# Mutating a helical minibinder against a UspA domain-containing protein

The binder covers a mixed surface on its target, a UspA domain-containing protein. Hydrophobic side chains from a helix and neighboring strands form a patch, bordered by loops that offer acidic groups and exposed backbone.

Target sequence: MIYRPKAGDFKNKPTPLDDRGGMSQEKILVPLGPDSRDLKAVHHALALAKRVKARVYLLFFRDASLKHGTPSLVEDACTEVIQTACEDGLQVSYHISESNYEDELLSVIESKHIDLIVMNHTETGLEKAIRRIIPLISCQVVQVRDKNDINFLS

Starting binder, 65 residues: QSVREELARFFRNNRDALRAALGLLRILKREARKLKKAGNEEAAEEVRALKKVVERIIARFLSDL

Initially, binder helix 2 sets Leu18 against target Val52 and Leu25 against target Gln140 and Phe152, while its Lys29 and Arg33 hydrogen-bond to target backbone. Binder helix 3 gathers Glu55, Ile58 and Ala59 around target Phe152.

Every structure and binding outcome here is computed, with no affinity measurement behind it. Each round mutates the incumbent, the best design so far, and is compared with it.

## Round 1: D16P and L25W

For D16P with L25W, the predicted verdict is a large loss. The variant has no reliable placement on the target. Binder Asp16 made no steady contact, but proline could disturb its helix, and tryptophan may be too bulky where Leu25 met target Gln140 and Phe152. The starting design stays.

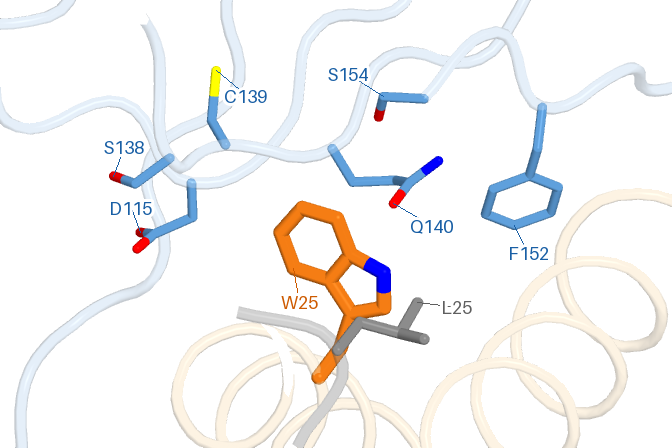
L25W near target Gln140 and Phe152, with the old side chain gray, the new one orange and target residues blue. Each close-up shows one of several predicted models, with close polar atoms joined by dashes; some don't hold up in repeat predictions, and the text doesn't count them.

## Round 2: R15P and S63A

R15P and S63A are evaluated together, and the computed call is favorable. Binder Arg15 lay close to target Lys53, whereas proline only grazes target Arg51 and Val52, possibly relieving charge repulsion. Binder Ala63 still touches target Asn148 but gives up serine's hydrogen bonds to the backbone. Neither mutation can take sole credit, and both carry forward.

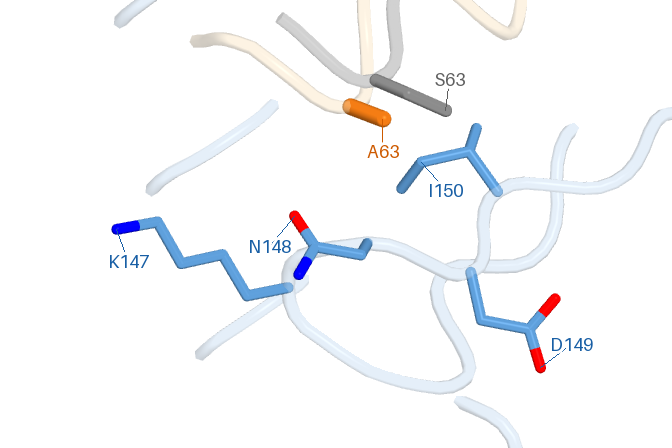
S63A beside target Lys147, Asn148, Asp149 and Ile150.

## Round 3: L18F

For the L18F variant, predicted binding strength grows. Leucine reached only target Val52, while phenylalanine spans Leu48 and Val52, so the ring probably covers this hydrophobic helix face better. Nearby, binder Arg19 leaves target Val52 and forms a salt bridge with target Glu26. Phe18 joins the incumbent.

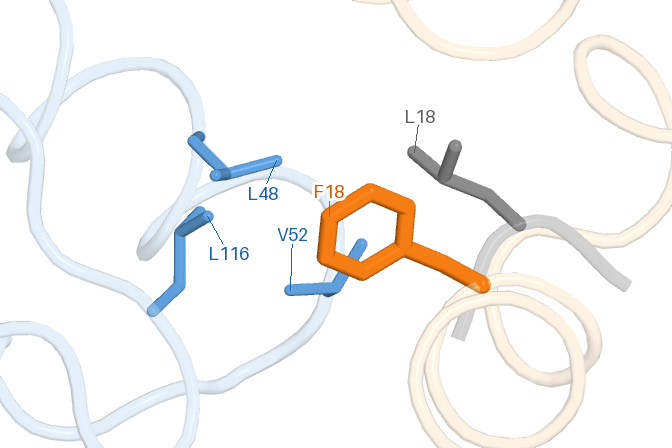
L18F with target Leu48, Val52 and Leu116.

## Round 4: A63E

Judged against the incumbent, A63E confers essentially no change in modelled binding. Glutamate adds packing and a hydrogen bond to the backbone of target Ile150, but approaches the like charge of target Asp149. Binder Arg33 also loses its hydrogen bonds. These effects may cancel, and Ala63 stays.

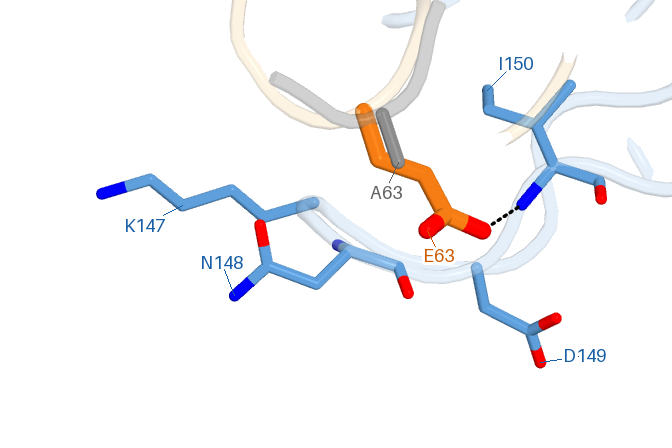
A63E alongside target Asn148, Asp149 and Ile150.

## Round 5: L25T, R33L and L62Y

The variant with L25T, R33L and L62Y is predicted to bind far less tightly than the incumbent. No dependable complex emerges. Leucine cannot reproduce binder Arg33's hydrogen bonds to target Ile134 and Pro135, threonine is a poorer helix former, and tyrosine may crowd the site by target Leu48 and Ile150. Any could contribute, and none is kept.

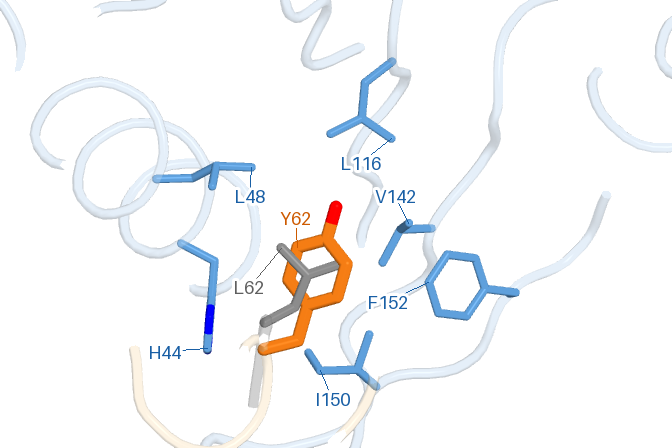
L62Y among target His44, Leu48, Val142 and Ile150.

## Round 6: E55M

With E55M in place, the binder is expected to bind worse. Both side chains lie against target Phe152, so the contacts do not explain the loss. The position may prefer a polar tip, given the nearby target Gln140. The incumbent keeps Glu55.

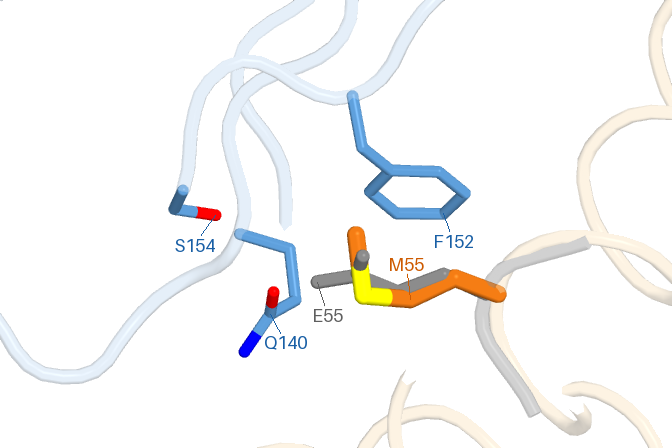
E55M near target Gln140, Phe152 and Ser154.

## Round 7: L25A and L62I

L25A with L62I returns a computed verdict of heavy loss. Binder Ala25 keeps target Gln140 but no longer reaches Phe152. Binder Ile62 keeps target His44 and Ile150 but loses Leu48, and binder Phe61 comes off target Arg51. Thinning the hydrophobic packing in several places at once may be the cost, which condemns neither mutation alone. The pair is dropped.

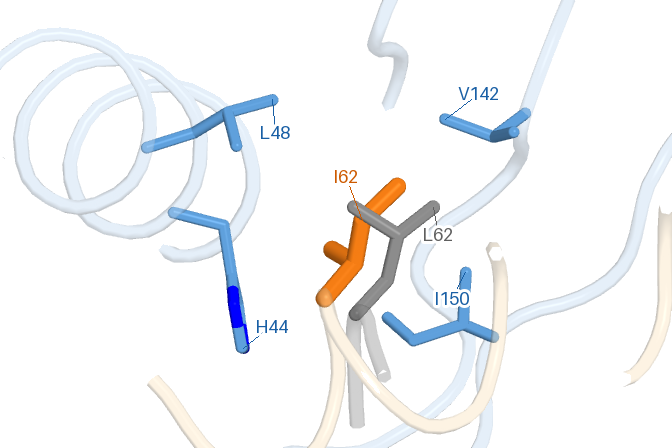
L62I with target His44, Leu48, Val142 and Ile150.

## Round 8: L25E and L62T

When L25E and L62T are assessed, the predicted call is strongly unfavorable. The binder finds no convincing position. Its two leucines covered target Phe152, Leu48 and Ile150, and a charged and a small polar replacement presumably suit that greasy surface poorly. The incumbent stands.

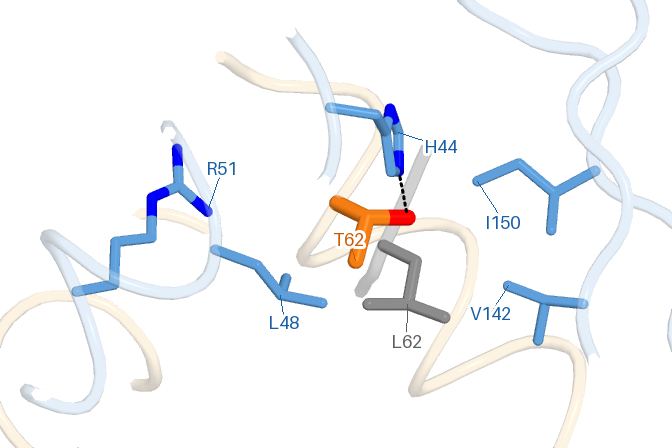
L62T near target His44, Leu48, Arg51 and Ile150.

## Round 9: R19W and E55F

With R19W and E55F, modelled binding strength shrinks sharply. Binder Trp19 touches more of the target, including Ile28, Val52 and Leu116, and binder Phe55 remains on target Phe152. But arginine's salt bridge to target Glu26 goes, as does the one from binder Arg26 to target Asp115. The added packing apparently cannot repay the lost polar pairings, and both mutations are discarded.

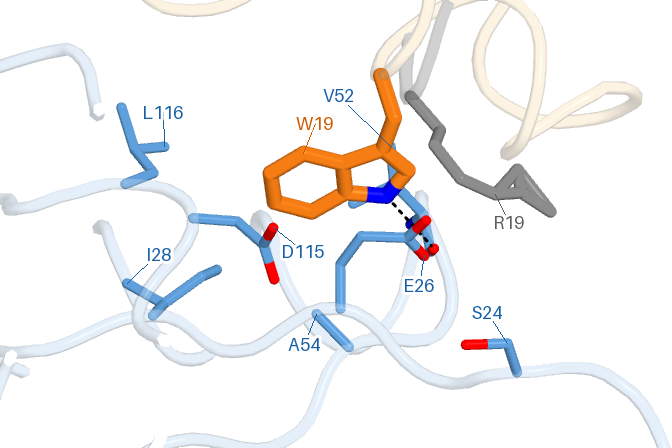
R19W among target Glu26, Ile28, Val52 and Leu116.

## Round 10: F18I and R33F

Relative to the incumbent, F18I with R33F confers diminished predicted binding. Binder Ile18 holds target Val52 but lets go of Leu48. Binder Phe33 makes no lasting contact where arginine donated hydrogen bonds to the backbone of target Ile134 and Pro135. Either loss could matter, and neither mutation advances.

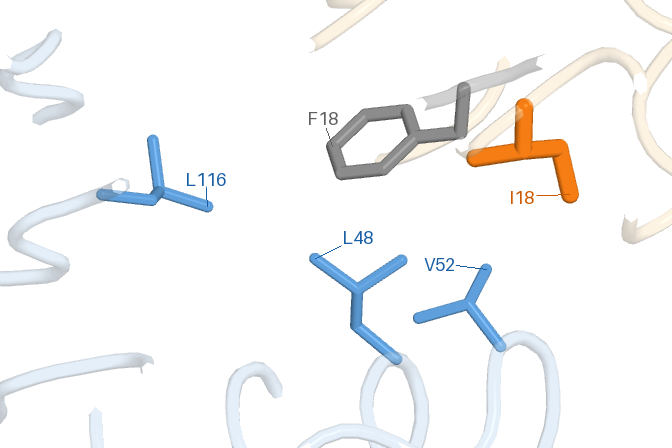
F18I beside target Leu48, Val52 and Leu116.

## Round 11: F18K

The F18K variant is computed to bind much less tightly than the incumbent. This single mutation leaves no trustworthy bound arrangement, probably because it trades the ring covering target Leu48 and Val52 for a charge that is costly to bury. The binder retains Phe18.

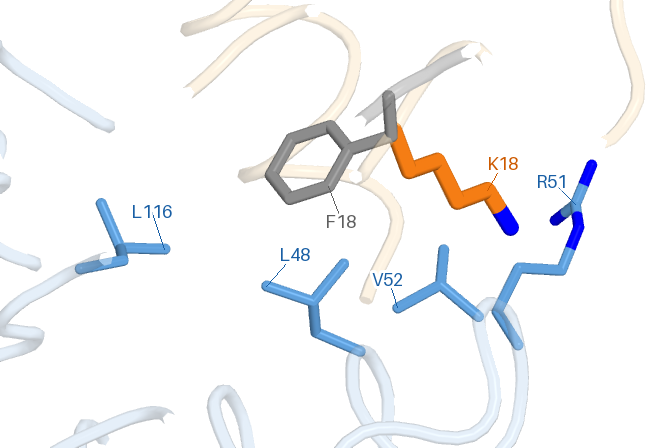
F18K laid onto the earlier design's pose, with target Leu48, Arg51, Val52 and Leu116.

## Round 12: R19K and I58M

Carrying R19K and I58M, the binder plausibly binds better, according to the prediction. Binder Lys19 keeps the hydrogen bond to target Ser24 and adds contact with target Met23, though it touches Glu26 without the salt bridge. Binder Met58 rests on target Phe152 as isoleucine did, and binder Leu62 now joins it. Flexible methionine may ease packing around that ring, but the effects cannot be separated. Both are adopted.

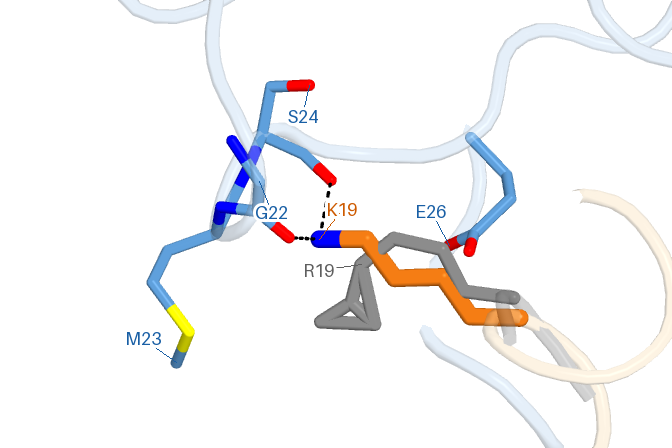
R19K by target Gly22, Met23, Ser24 and Glu26.

## Round 13: L22W, E55I and A59V

On L22W, E55I and A59V, the modelled verdict is a large loss. The binder cannot be placed with confidence. Tryptophan may overfill its Leu22 site against target Leu116 and Gln140, while two beta-branched residues facing target Phe152 could strain binder helix 3. All three are set aside.

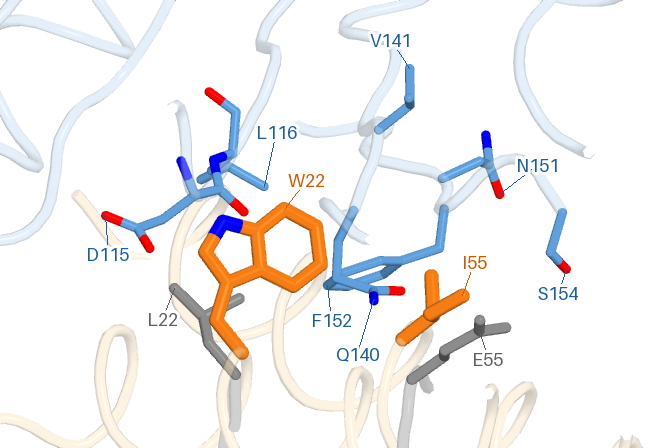
L22W and E55I superimposed on the earlier design's pose, near target Leu116, Gln140 and Phe152.

## Round 14: F18M and L25Y

F18M and L25Y are tested together, and the computed call is decidedly unfavorable, with no well-defined complex. Methionine removes the binder's ring from target Leu48 and Val52, and tyrosine may crowd target Gln140 and Phe152, as suspected for tryptophan earlier. The incumbent is unchanged.

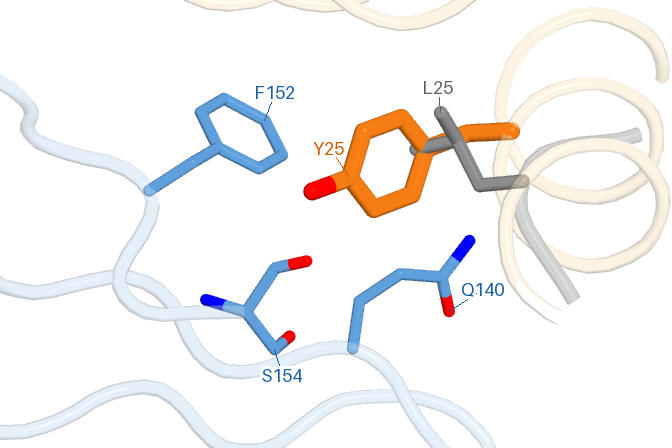
L25Y with target Gln140, Phe152 and Ser154.

## Round 15: L25A, R30L and E55Q

For L25A, R30L and E55Q together, predicted binding strengthens. Binder Ala25 again gives up target Phe152, but now makes a backbone hydrogen bond with target Gln140. Binder Gln55 also hydrogen-bonds to that glutamine while staying on Phe152. Binder Leu30 settles against target Ser138, where arginine had no regular partner.

Unlike in round 7, alanine comes with binder Leu62 intact and new polar contacts nearby, which may explain the different result. All three carry forward.

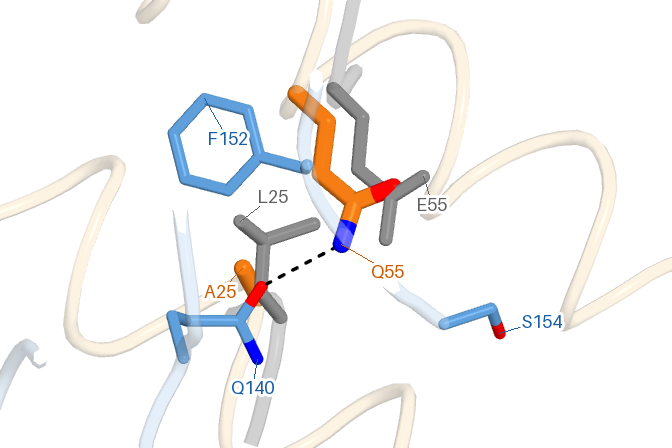
E55Q and L25A around target Gln140, Phe152 and Ser154.

## Round 16: L62I and L65N

The variant with L62I and L65N is expected to bind about as tightly as the incumbent. This time binder Ile62 keeps all of leucine's partners, including target Leu48. Binder Asn65 trades contact with Leu48 for a hydrogen bond to target Arg51, and binder Arg26 loses its salt bridge. The exchanges seem to balance, so the incumbent stays.

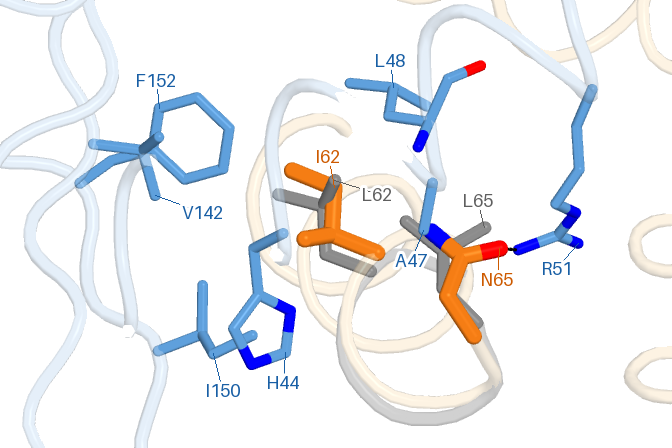
L62I and L65N near target Ala47, Leu48, Arg51 and Ile150.

## The resulting design

The best design is that of round 15, carrying R15P, L18F, R19K, L25A, R30L, E55Q, I58M and S63A. Its interface is confidently modelled, and it is predicted to bind far better than the start.

Final binder: QSVREELARFFRNNPDAFKAALGLARILKLEARKLKKAGNEEAAEEVRALKKVVQRIMARFLADL

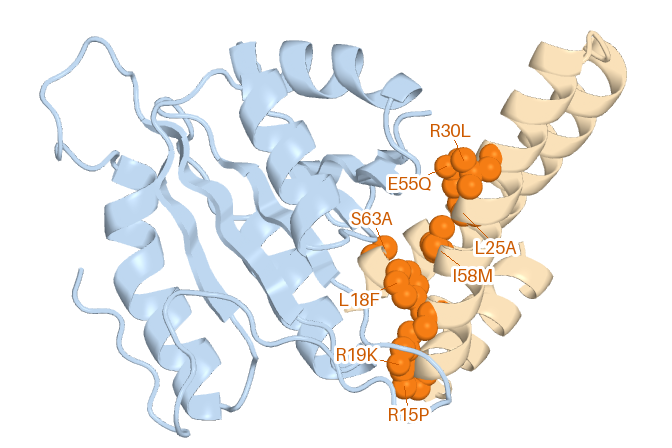
The whole final complex, with the target pale blue, the binder pale orange and side chains that differ from the start as orange spheres.

## What this target wants from a binder

The predictions favor a closely fitted hydrophobic center. The clearest evidence is for phenylalanine at binder position 18, across target Leu48 and Val52. Binder Leu22 covers target Leu116, Met58 meets target Phe152, and an aliphatic residue at binder position 62 spans target Leu48 and Ile150.

Around that center, they favor polar partners. Binder Lys19 and Arg26 pair with target Glu26 and Asp115, while binder Lys29 and Arg33 donate hydrogen bonds to target backbone between Ile134 and Cys139, though none is tested alone. Target Gln140 appears well served by a small Ala25 and a polar Gln55 on the binder, adopted together with Leu30.

The predictions argue against lysine at binder position 18 and methionine at 55. Less certainly, because the mutations come in combination, they disfavor aromatics at binder positions 19, 22, 25 and 33, other hydrophobic residues at 55, polar side chains at 25 and 62, and giving up packing at both of those positions at once.